# Side-chain swaps in a nanobody against a DUF4258 protein

The site on this DUF4258 domain-containing protein from Candidatus Giovannonibacteria poses a mixed chemical problem. Its strands present methionine, valine and isoleucine side chains close to charged residues, so a binder has to cover nonpolar surface while accommodating groups that need water or a polar partner. All structures and binding effects described here are computed, and none is measured in the laboratory.

Target sequence: MDYELTRHAKERMTERRISEKLLESAILHPNKLLYDEKDKIMFKKLYAGDKRLLIVVAERAKNNLKIITIIDTSKPEEYL

Starting nanobody: EVQLVESGGGLVQAGGSLRLSCVASGITIKKDVLAWYRQPPGNERDWVATILGGDKSYADSVKGRFTVSRDNAKNTLYLQMNSLEPEDTATYYCWDYNIPIWGQGTLVTVSS

This is the structural model for those sequences.
């Protein structure tokens, strides 16, 4: 699945030190996936030995994902 | 029954401020990824802001002017909108990514 990063999402990934490899892992192999019937989708991926959670907020468009923002948390049990 | 109800919209002059509210019922929003979206007349809904806990993010077009926040005791999401511009005219919706439902929206009209 192809994706594009918004300018905001790129800045957030740099700020939070999230690699594109990890982002792609969350999209392809999420621990949890939530979506509406139109275009809103959220991927949740455990990482760093399941001690951290990456949340990827995106919009689906035809053959592409538009990555709106990411959230990185040390409280996976609270937010998964 | 899960509901999100937006309020606080209205007519305001450019440069003015408004505070929008979104009251949730049937769920507790404390642990949810919440967002504000807006739909300008005749256009698609555009992302405005997202909040989880204390982590907030904003679309470039509103950064520095809008602030998202929440009050967990009142189960309410807020959007403080300052320095409003005519381009901010839209129906504003709250959104819960954990339980994907939309409210009915609240109209904000910014006149020049």
């Amino acid at each position: 699945m192809d994706y594009e990063l918004t300018r905001h999402a790129k800045e957030r990934m740099t700020e939070r030190r999230i690699s594109e490899k990890l982002l792609e892992s969350a999209i392809l192999h999420p621990n949890k996936l939530l979506y509406d019937e139109k275009d809103k989708i959220m991927f949740k991926k455990l990482y760093a030995g399941d001690k951290r959670l990456l949340i990827v907020v995106a919009e689906r468009a035809k053959n592409n994902l538009k990555i709106i923002t990411i959230i990185d948390t040390s409280k996976p049990e609270e937010y998964l | 029954e899960v509901q999100l109800v937006e309020s606080g919209g209205g007519l305001v002059q450019a440069g003015g401020s408004l505070r929008l509210s979104c009251v949730a019922s049937g769920i507790t929003i404390k642990k949810d990824v919440l967002a504000w979206y807006r739909q300008p007349p005749g256009n698609e809904r555009d992302w405005v802001a997202t909040i989880l806990g204390g982590d907030k993010s904003y679309a470039d077009s509103v950064k520095g002017r809008f602030t998202v926040s929440r009050d967990n005791a009142k189960n309410t999401l807020y959007l403080q909108m300052n320095s409003l511009e005519p381009e901010d005219t839209a129906t504003y919706y709250c959104w819960d990514y954990n339980i994907p439902i939309w409210g009915q929206g609240t109209l904000v009209t910014v006149s020049s």

Residues are numbered sequentially along each chain, without an antibody numbering scheme. Every swap is in the nanobody, and each variant is compared with its parent, the best design up to that point.

(1) Swapping tyrosine 97 to glutamine in CDR3 gives a variant predicted to bind much more weakly. Tyr97 rests against Met42 and Val57 on the target's strands, whereas the variant has no reliable modelled placement. A flexible, polar amide probably covers this nonpolar patch less well than the broad ring.

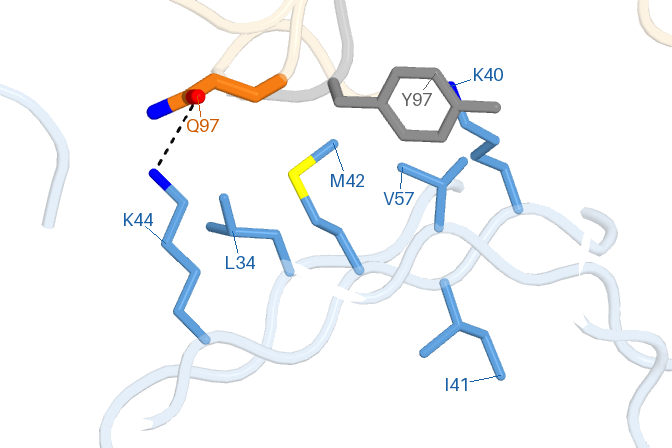
Tyrosine 97 to glutamine near target Met42 and Val57, with the old side chain gray, the new one orange and target residues blue. The close-ups each come from a single predicted structure, whose polar contacts are dashed; the text follows the consensus of the predictions, so the two can differ.

(2) With threonine 50 to serine in CDR2, the nanobody is predicted to bind far more weakly. Thr50 lies against target Thr69, and with serine the binding geometry becomes uncertain. Serine keeps the hydroxyl but lacks the methyl group, which may fill a small space or steady the side chain.

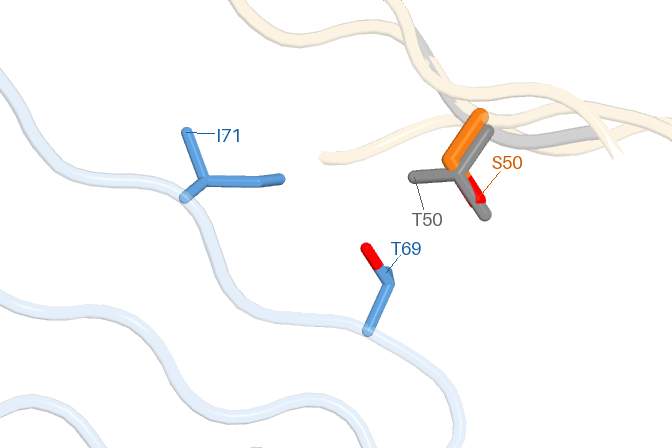
Threonine 50 to serine, with target Thr69 and Ile71.

(3) The CDR2 variant leucine 52 to valine is predicted to bind more weakly. Leu52 touches target Ile71 on a strand and Tyr79 on a helix. The variant cannot be placed with confidence, but leucine's reach and shape plausibly suit this gap better than the shorter valine.

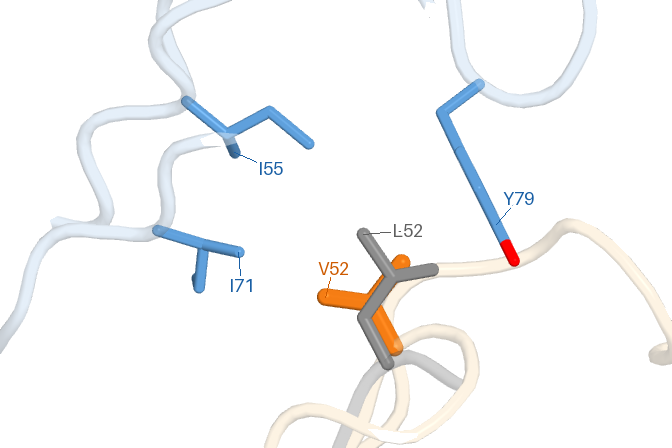
Leucine 52 to valine, with target Ile55, Ile71 and Tyr79.

(4) Changing aspartate 55 to glycine in CDR2 yields a design predicted to bind much more weakly. Asp55 forms salt bridges with target Arg12 and Arg16 and contacts Ile71. No dependable complex emerges with glycine, which presumably leaves the arginines without a countercharge and may loosen the loop.

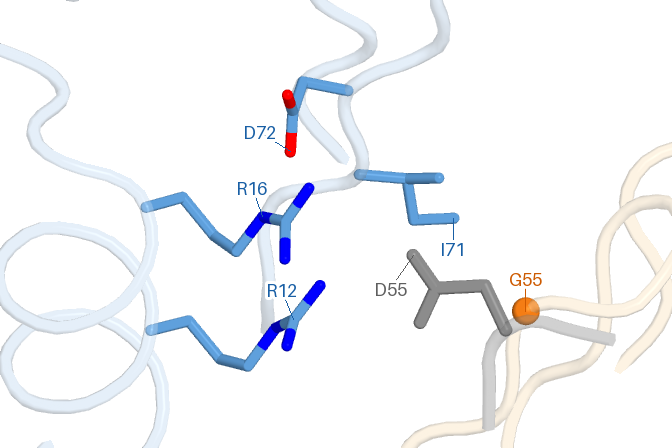
Aspartate 55 to glycine beside target Arg12, Arg16 and Ile71.

(5) A variant carrying aspartate 55 to tyrosine is predicted to bind more weakly. Tyrosine cannot supply the negative charge that pairs with the target's arginines. Its ring might retain some packing, which would account for a smaller loss than with glycine, but its position is too uncertain to confirm this.

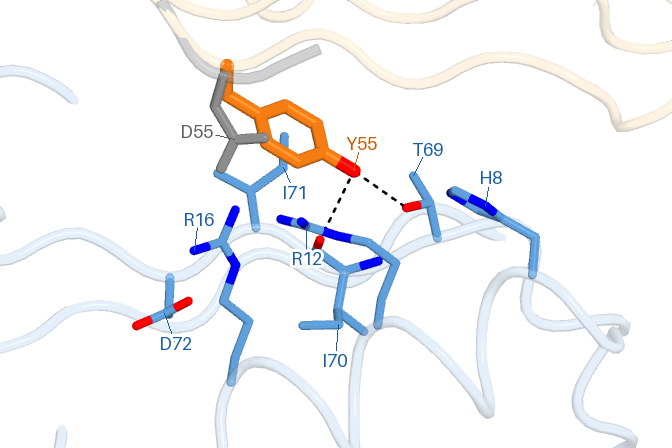
Aspartate 55 to tyrosine beside target Arg12, Arg16 and Ile71.

(6) With tyrosine 97 to isoleucine, the design is predicted to bind far more weakly. No trustworthy arrangement replaces the ring's contacts with target Met42 and Val57. Since nonpolar isoleucine fares poorly, as polar glutamine does, the size and flat shape of tyrosine seem to matter beyond hydrophobicity.

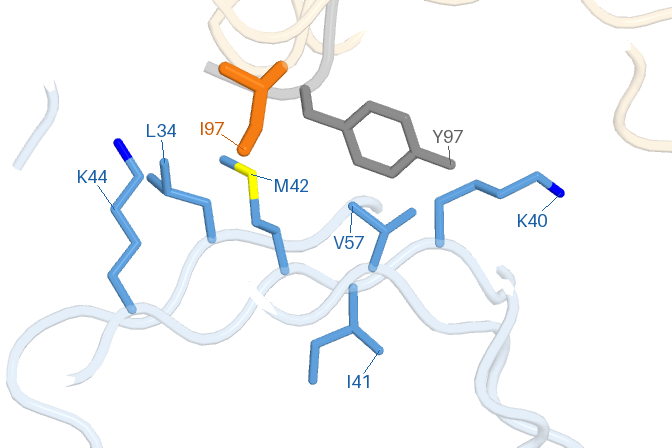
Tyrosine 97 to isoleucine, overlaid on the parent's pose, with target Met42 and Val57.

(7) Swapping lysine 31 to asparagine in CDR1 produces a variant predicted to bind more tightly. Lys31 lies along the target's helical Glu78 and Tyr79, while Asn31 keeps only the Tyr79 contact. The lysine makes no modelled salt bridge to Glu78, so a short, neutral residue may be cheaper to immobilize and strip of water. This variant becomes the parent.

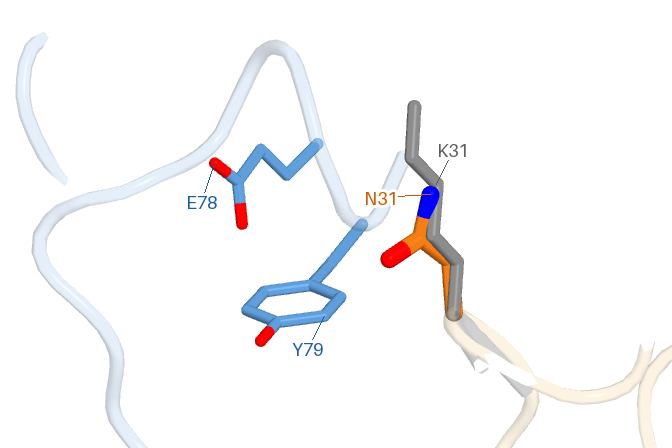
Lysine 31 to asparagine, with target Glu78 and Tyr79.

(8) The CDR3 variant asparagine 98 to aspartate is predicted to bind more tightly. Asn98 leans on target Leu34, whereas Asp98 forms a salt bridge with target Lys44. Adding a complementary charge with little change of shape may help in this parent. The swap is carried forward with Asn31.

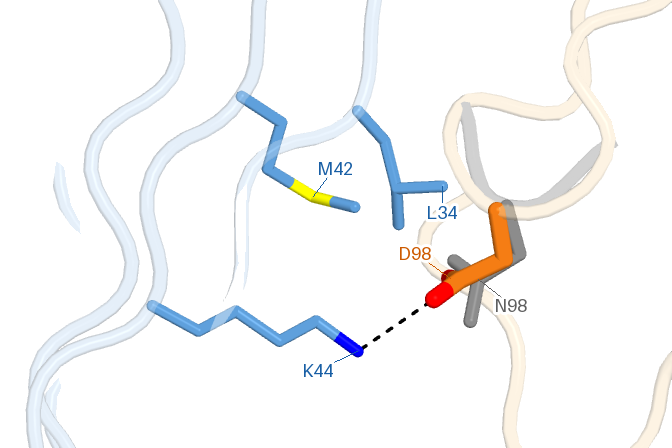
Asparagine 98 to aspartate, with target Leu34, Met42 and Lys44.

(9) After a swap of aspartate 98 to glycine, the nanobody is predicted to bind much more weakly. The side chain that pairs with target Lys44 is gone, and the complex is poorly defined. Glycine may also make CDR3 more flexible right beside the nanobody's Tyr97, so charge need not be the whole explanation.

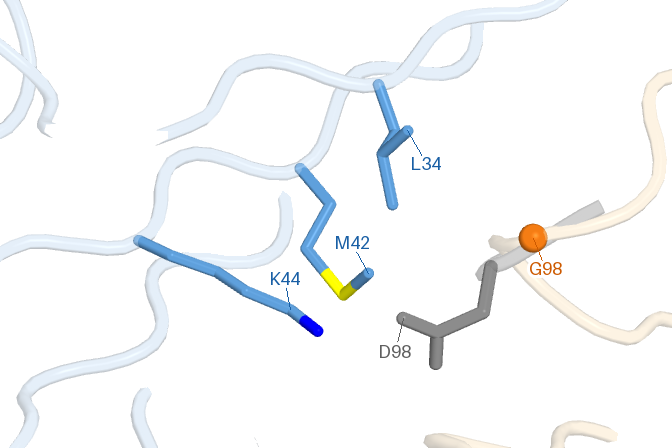
Aspartate 98 to glycine, with target Leu34, Met42 and Lys44.

(10) Combining tyrosine 58 to histidine in CDR2 with tyrosine 97 to histidine gives a variant predicted to bind far more weakly. In the parent, Tyr58 only grazes target His8, while Tyr97 covers target Ile41, Met42 and Val57. The variant's placement is unresolved. The smaller, more polar ring at 97 is a plausible cause, but the swaps are not tested separately.

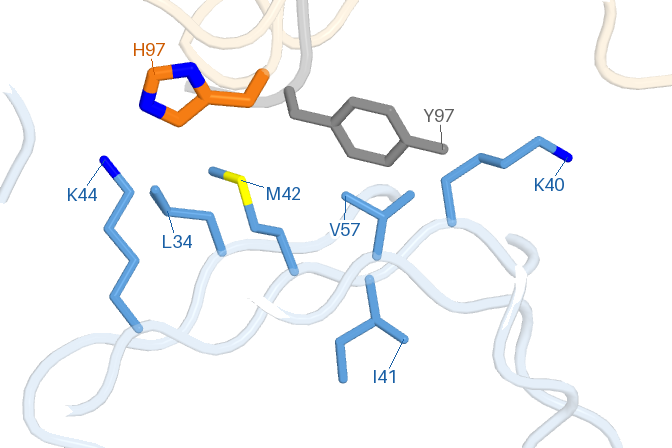
Tyrosine 97 to histidine, overlaid on the parent's pose, with target Ile41, Met42 and Val57.

(11) With lysine 56 to leucine in CDR2, the design is predicted to bind more weakly. A backbone hydrogen bond links Lys56 to target Arg12, and Leu56 retains only a faint contact there. The side chain may therefore act indirectly, by influencing how the backbone sits.

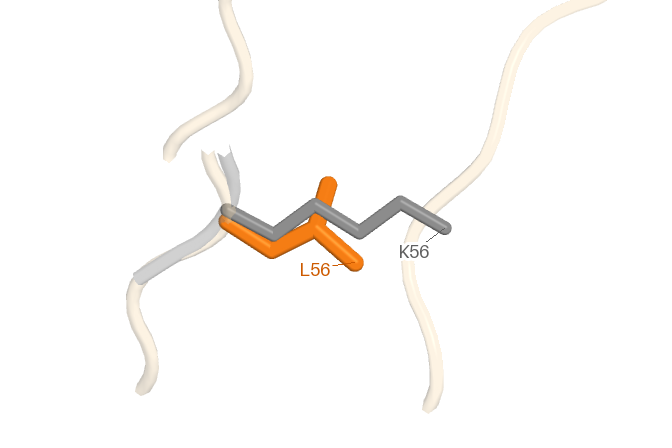
Lysine 56 to leucine, with no target residue close enough to be drawn.

(12) A variant pairing leucine 52 to phenylalanine with tyrosine 97 to glutamine is predicted to bind much more weakly. The original residues meet target Ile71 and Tyr79, and Ile41, Met42 and Val57, respectively, and the new contacts cannot be assigned reliably. Gln97 alone is already costly in the starting design, so this says little about phenylalanine.

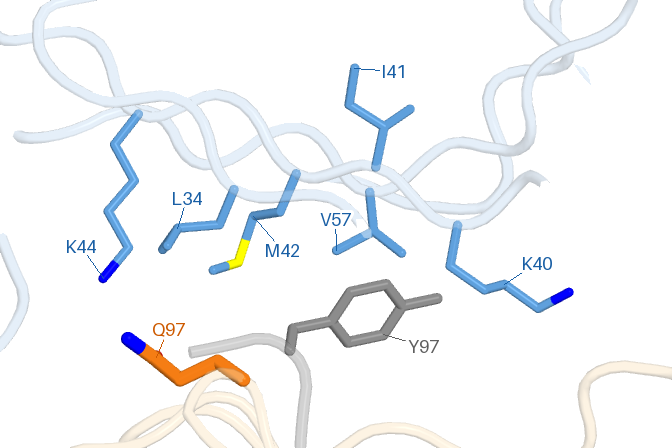
Tyrosine 97 to glutamine, overlaid on the parent's pose, with target Ile41, Met42 and Val57.

(13) Together, tyrosine 58 to glycine in CDR2 and isoleucine 99 to valine in CDR3 give a design predicted to bind more tightly. Position 58 just brushes target His8 before and after, and neither residue at 99 contacts the target consistently. The contacts do not explain the gain, and neither swap can be credited alone. Both pass into the new parent.

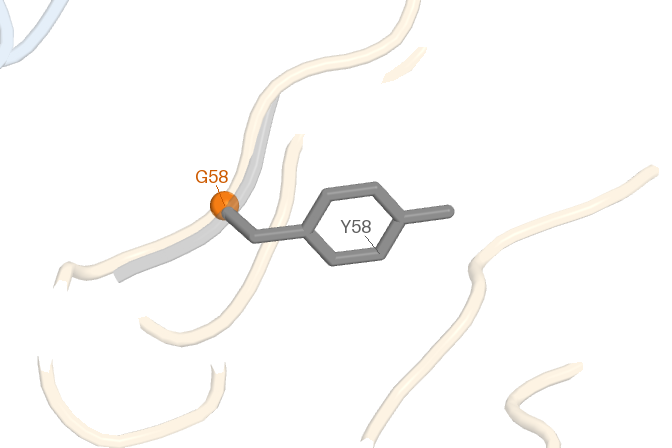
Tyrosine 58 to glycine, with no target residue near enough to show.

(14) The variant with leucine 52 to phenylalanine alone is predicted to bind far more weakly. Phe52 keeps target Ile71 and Tyr79 and also reaches Ile55 and Thr73. Elsewhere, nanobody Ser57 gains contact with target His8, and nanobody Asp60 a salt bridge with target Arg7. However, the nanobody's Thr50 leaves target Thr69, and its Lys56 loses the backbone hydrogen bond to target Arg12. The larger ring apparently shifts CDR2 at a cost that the added contacts do not repay.

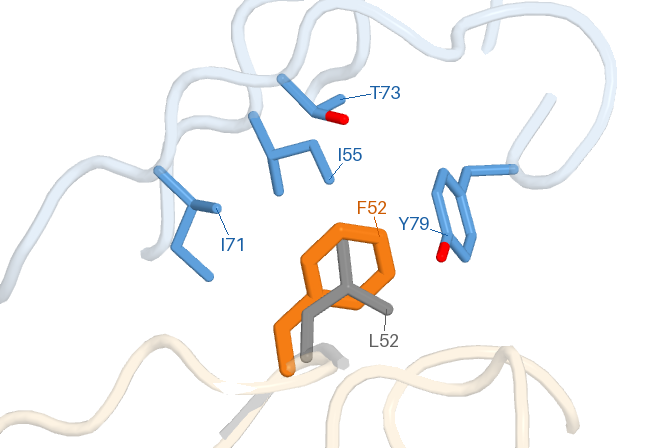
Leucine 52 to phenylalanine among target Ile55, Ile71, Thr73 and Tyr79.

(15) Reverting aspartate 98 to asparagine gives a variant predicted to bind about as tightly as the parent. The salt bridge to target Lys44 gives way to light contacts with Leu34, Met42 and Lys44. Nanobody Glu44 also loses its salt bridge to target Lys38, while nanobody Tyr37 gains a hydrogen bond to target Glu59 and nanobody Pro100 meets target Asp36. These changes may offset one another, and the charge at 98 appears dispensable here. The parent keeps Asp98.

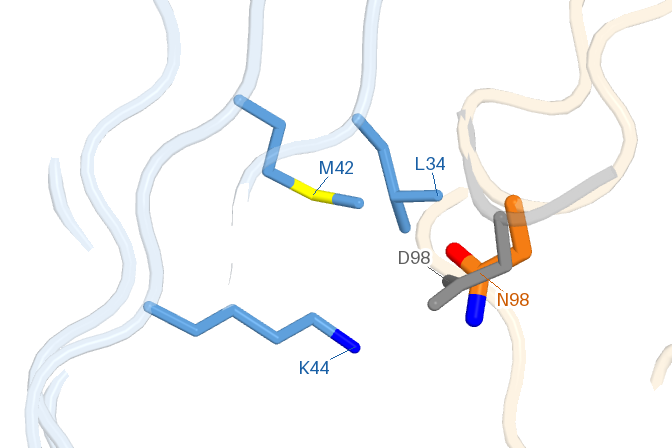
Aspartate 98 to asparagine, with target Leu34, Met42 and Lys44.

(16) With glycine 53 to proline in CDR2 and tyrosine 97 to threonine, the nanobody is predicted to bind much more weakly. Gly53 skims target Tyr79 and Tyr97 covers the patch around target Met42, but the variant has no well-defined placement. Proline could strain the loop and threonine could leave the patch exposed, and their effects cannot be separated.

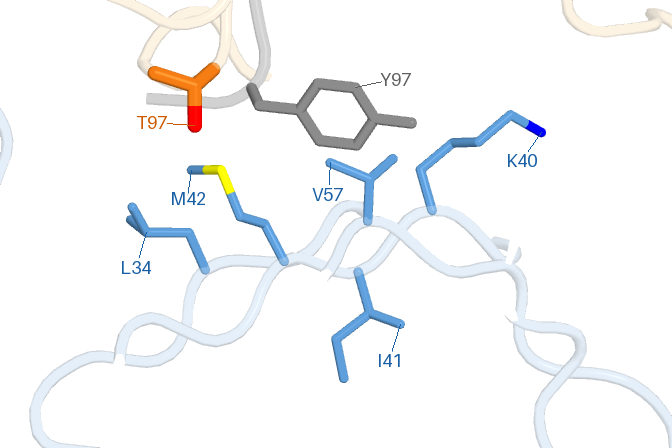
Tyrosine 97 to threonine, overlaid on the parent's pose, with target Ile41, Met42 and Val57.

(17) A design carrying threonine 50 to serine and aspartate 55 to serine is predicted to bind far more weakly. It trims the side chain against target Thr69 and removes the charge facing target Arg12 and Arg16, and no convincing complex results. Ser50 alone is damaging in the starting design, so the contribution of Ser55 is unknown.

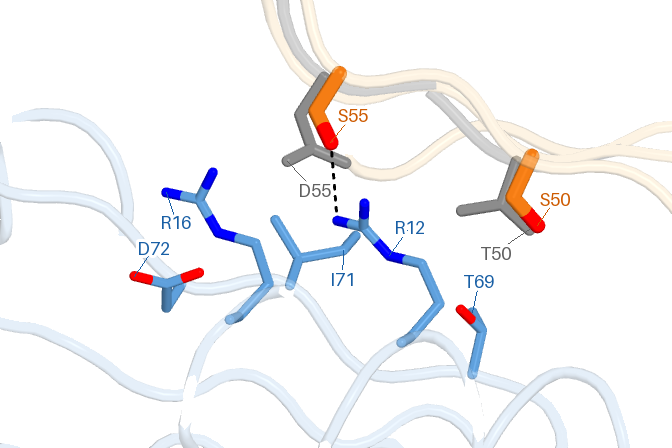
Threonine 50 to serine and aspartate 55 to serine, with target Arg12, Arg16 and Thr69.

The best design overall is variant 13, which carries lysine 31 to asparagine, tyrosine 58 to glycine, asparagine 98 to aspartate and isoleucine 99 to valine. It is predicted to bind much more tightly than the starting nanobody, and its interface is modelled with confidence.

Final sequence: EVQLVESGGGLVQAGGSLRLSCVASGITIKNDVLAWYRQPPGNERDWVATILGGDKSGADSVKGRFTVSRDNAKNTLYLQMNSLEPEDTATYYCWDYDVPIWGQGTLVTVSS

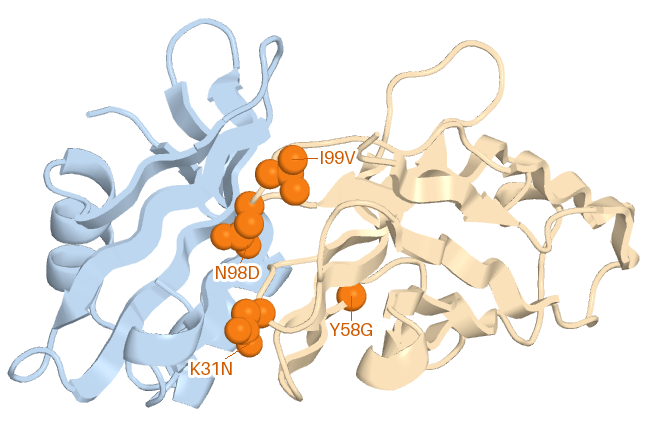
The final complex, with the target pale blue, the nanobody pale orange and side chains that differ from the start as orange spheres.

The predictions favor closely fitted packing on this target's strands, combined with a countercharge for its helical arginines. The clearest preferences are tyrosine at 97 over target Ile41, Met42 and Val57, threonine at 50 against Thr69, leucine at 52 between Ile71 and Tyr79, and aspartate at 55 facing Arg12 and Arg16. Lysine is preferred to leucine at 56, and asparagine to lysine at 31. Aspartate suits 98, although asparagine does about as well in the final background. The smaller residues at 58 and 99 are supported only as a pair.

The nanobody's Val33, Tyr37, Glu44, Trp47, Ser57, Trp95 and Trp102 also line the modelled interface, but their importance is untested. The predictions argue against replacing Tyr97 with smaller side chains, trimming Thr50, shrinking or enlarging Leu52, neutralizing Asp55 and placing glycine at 98. They favor preserving the fit of CDR2 over adding bulk to reach more of the target.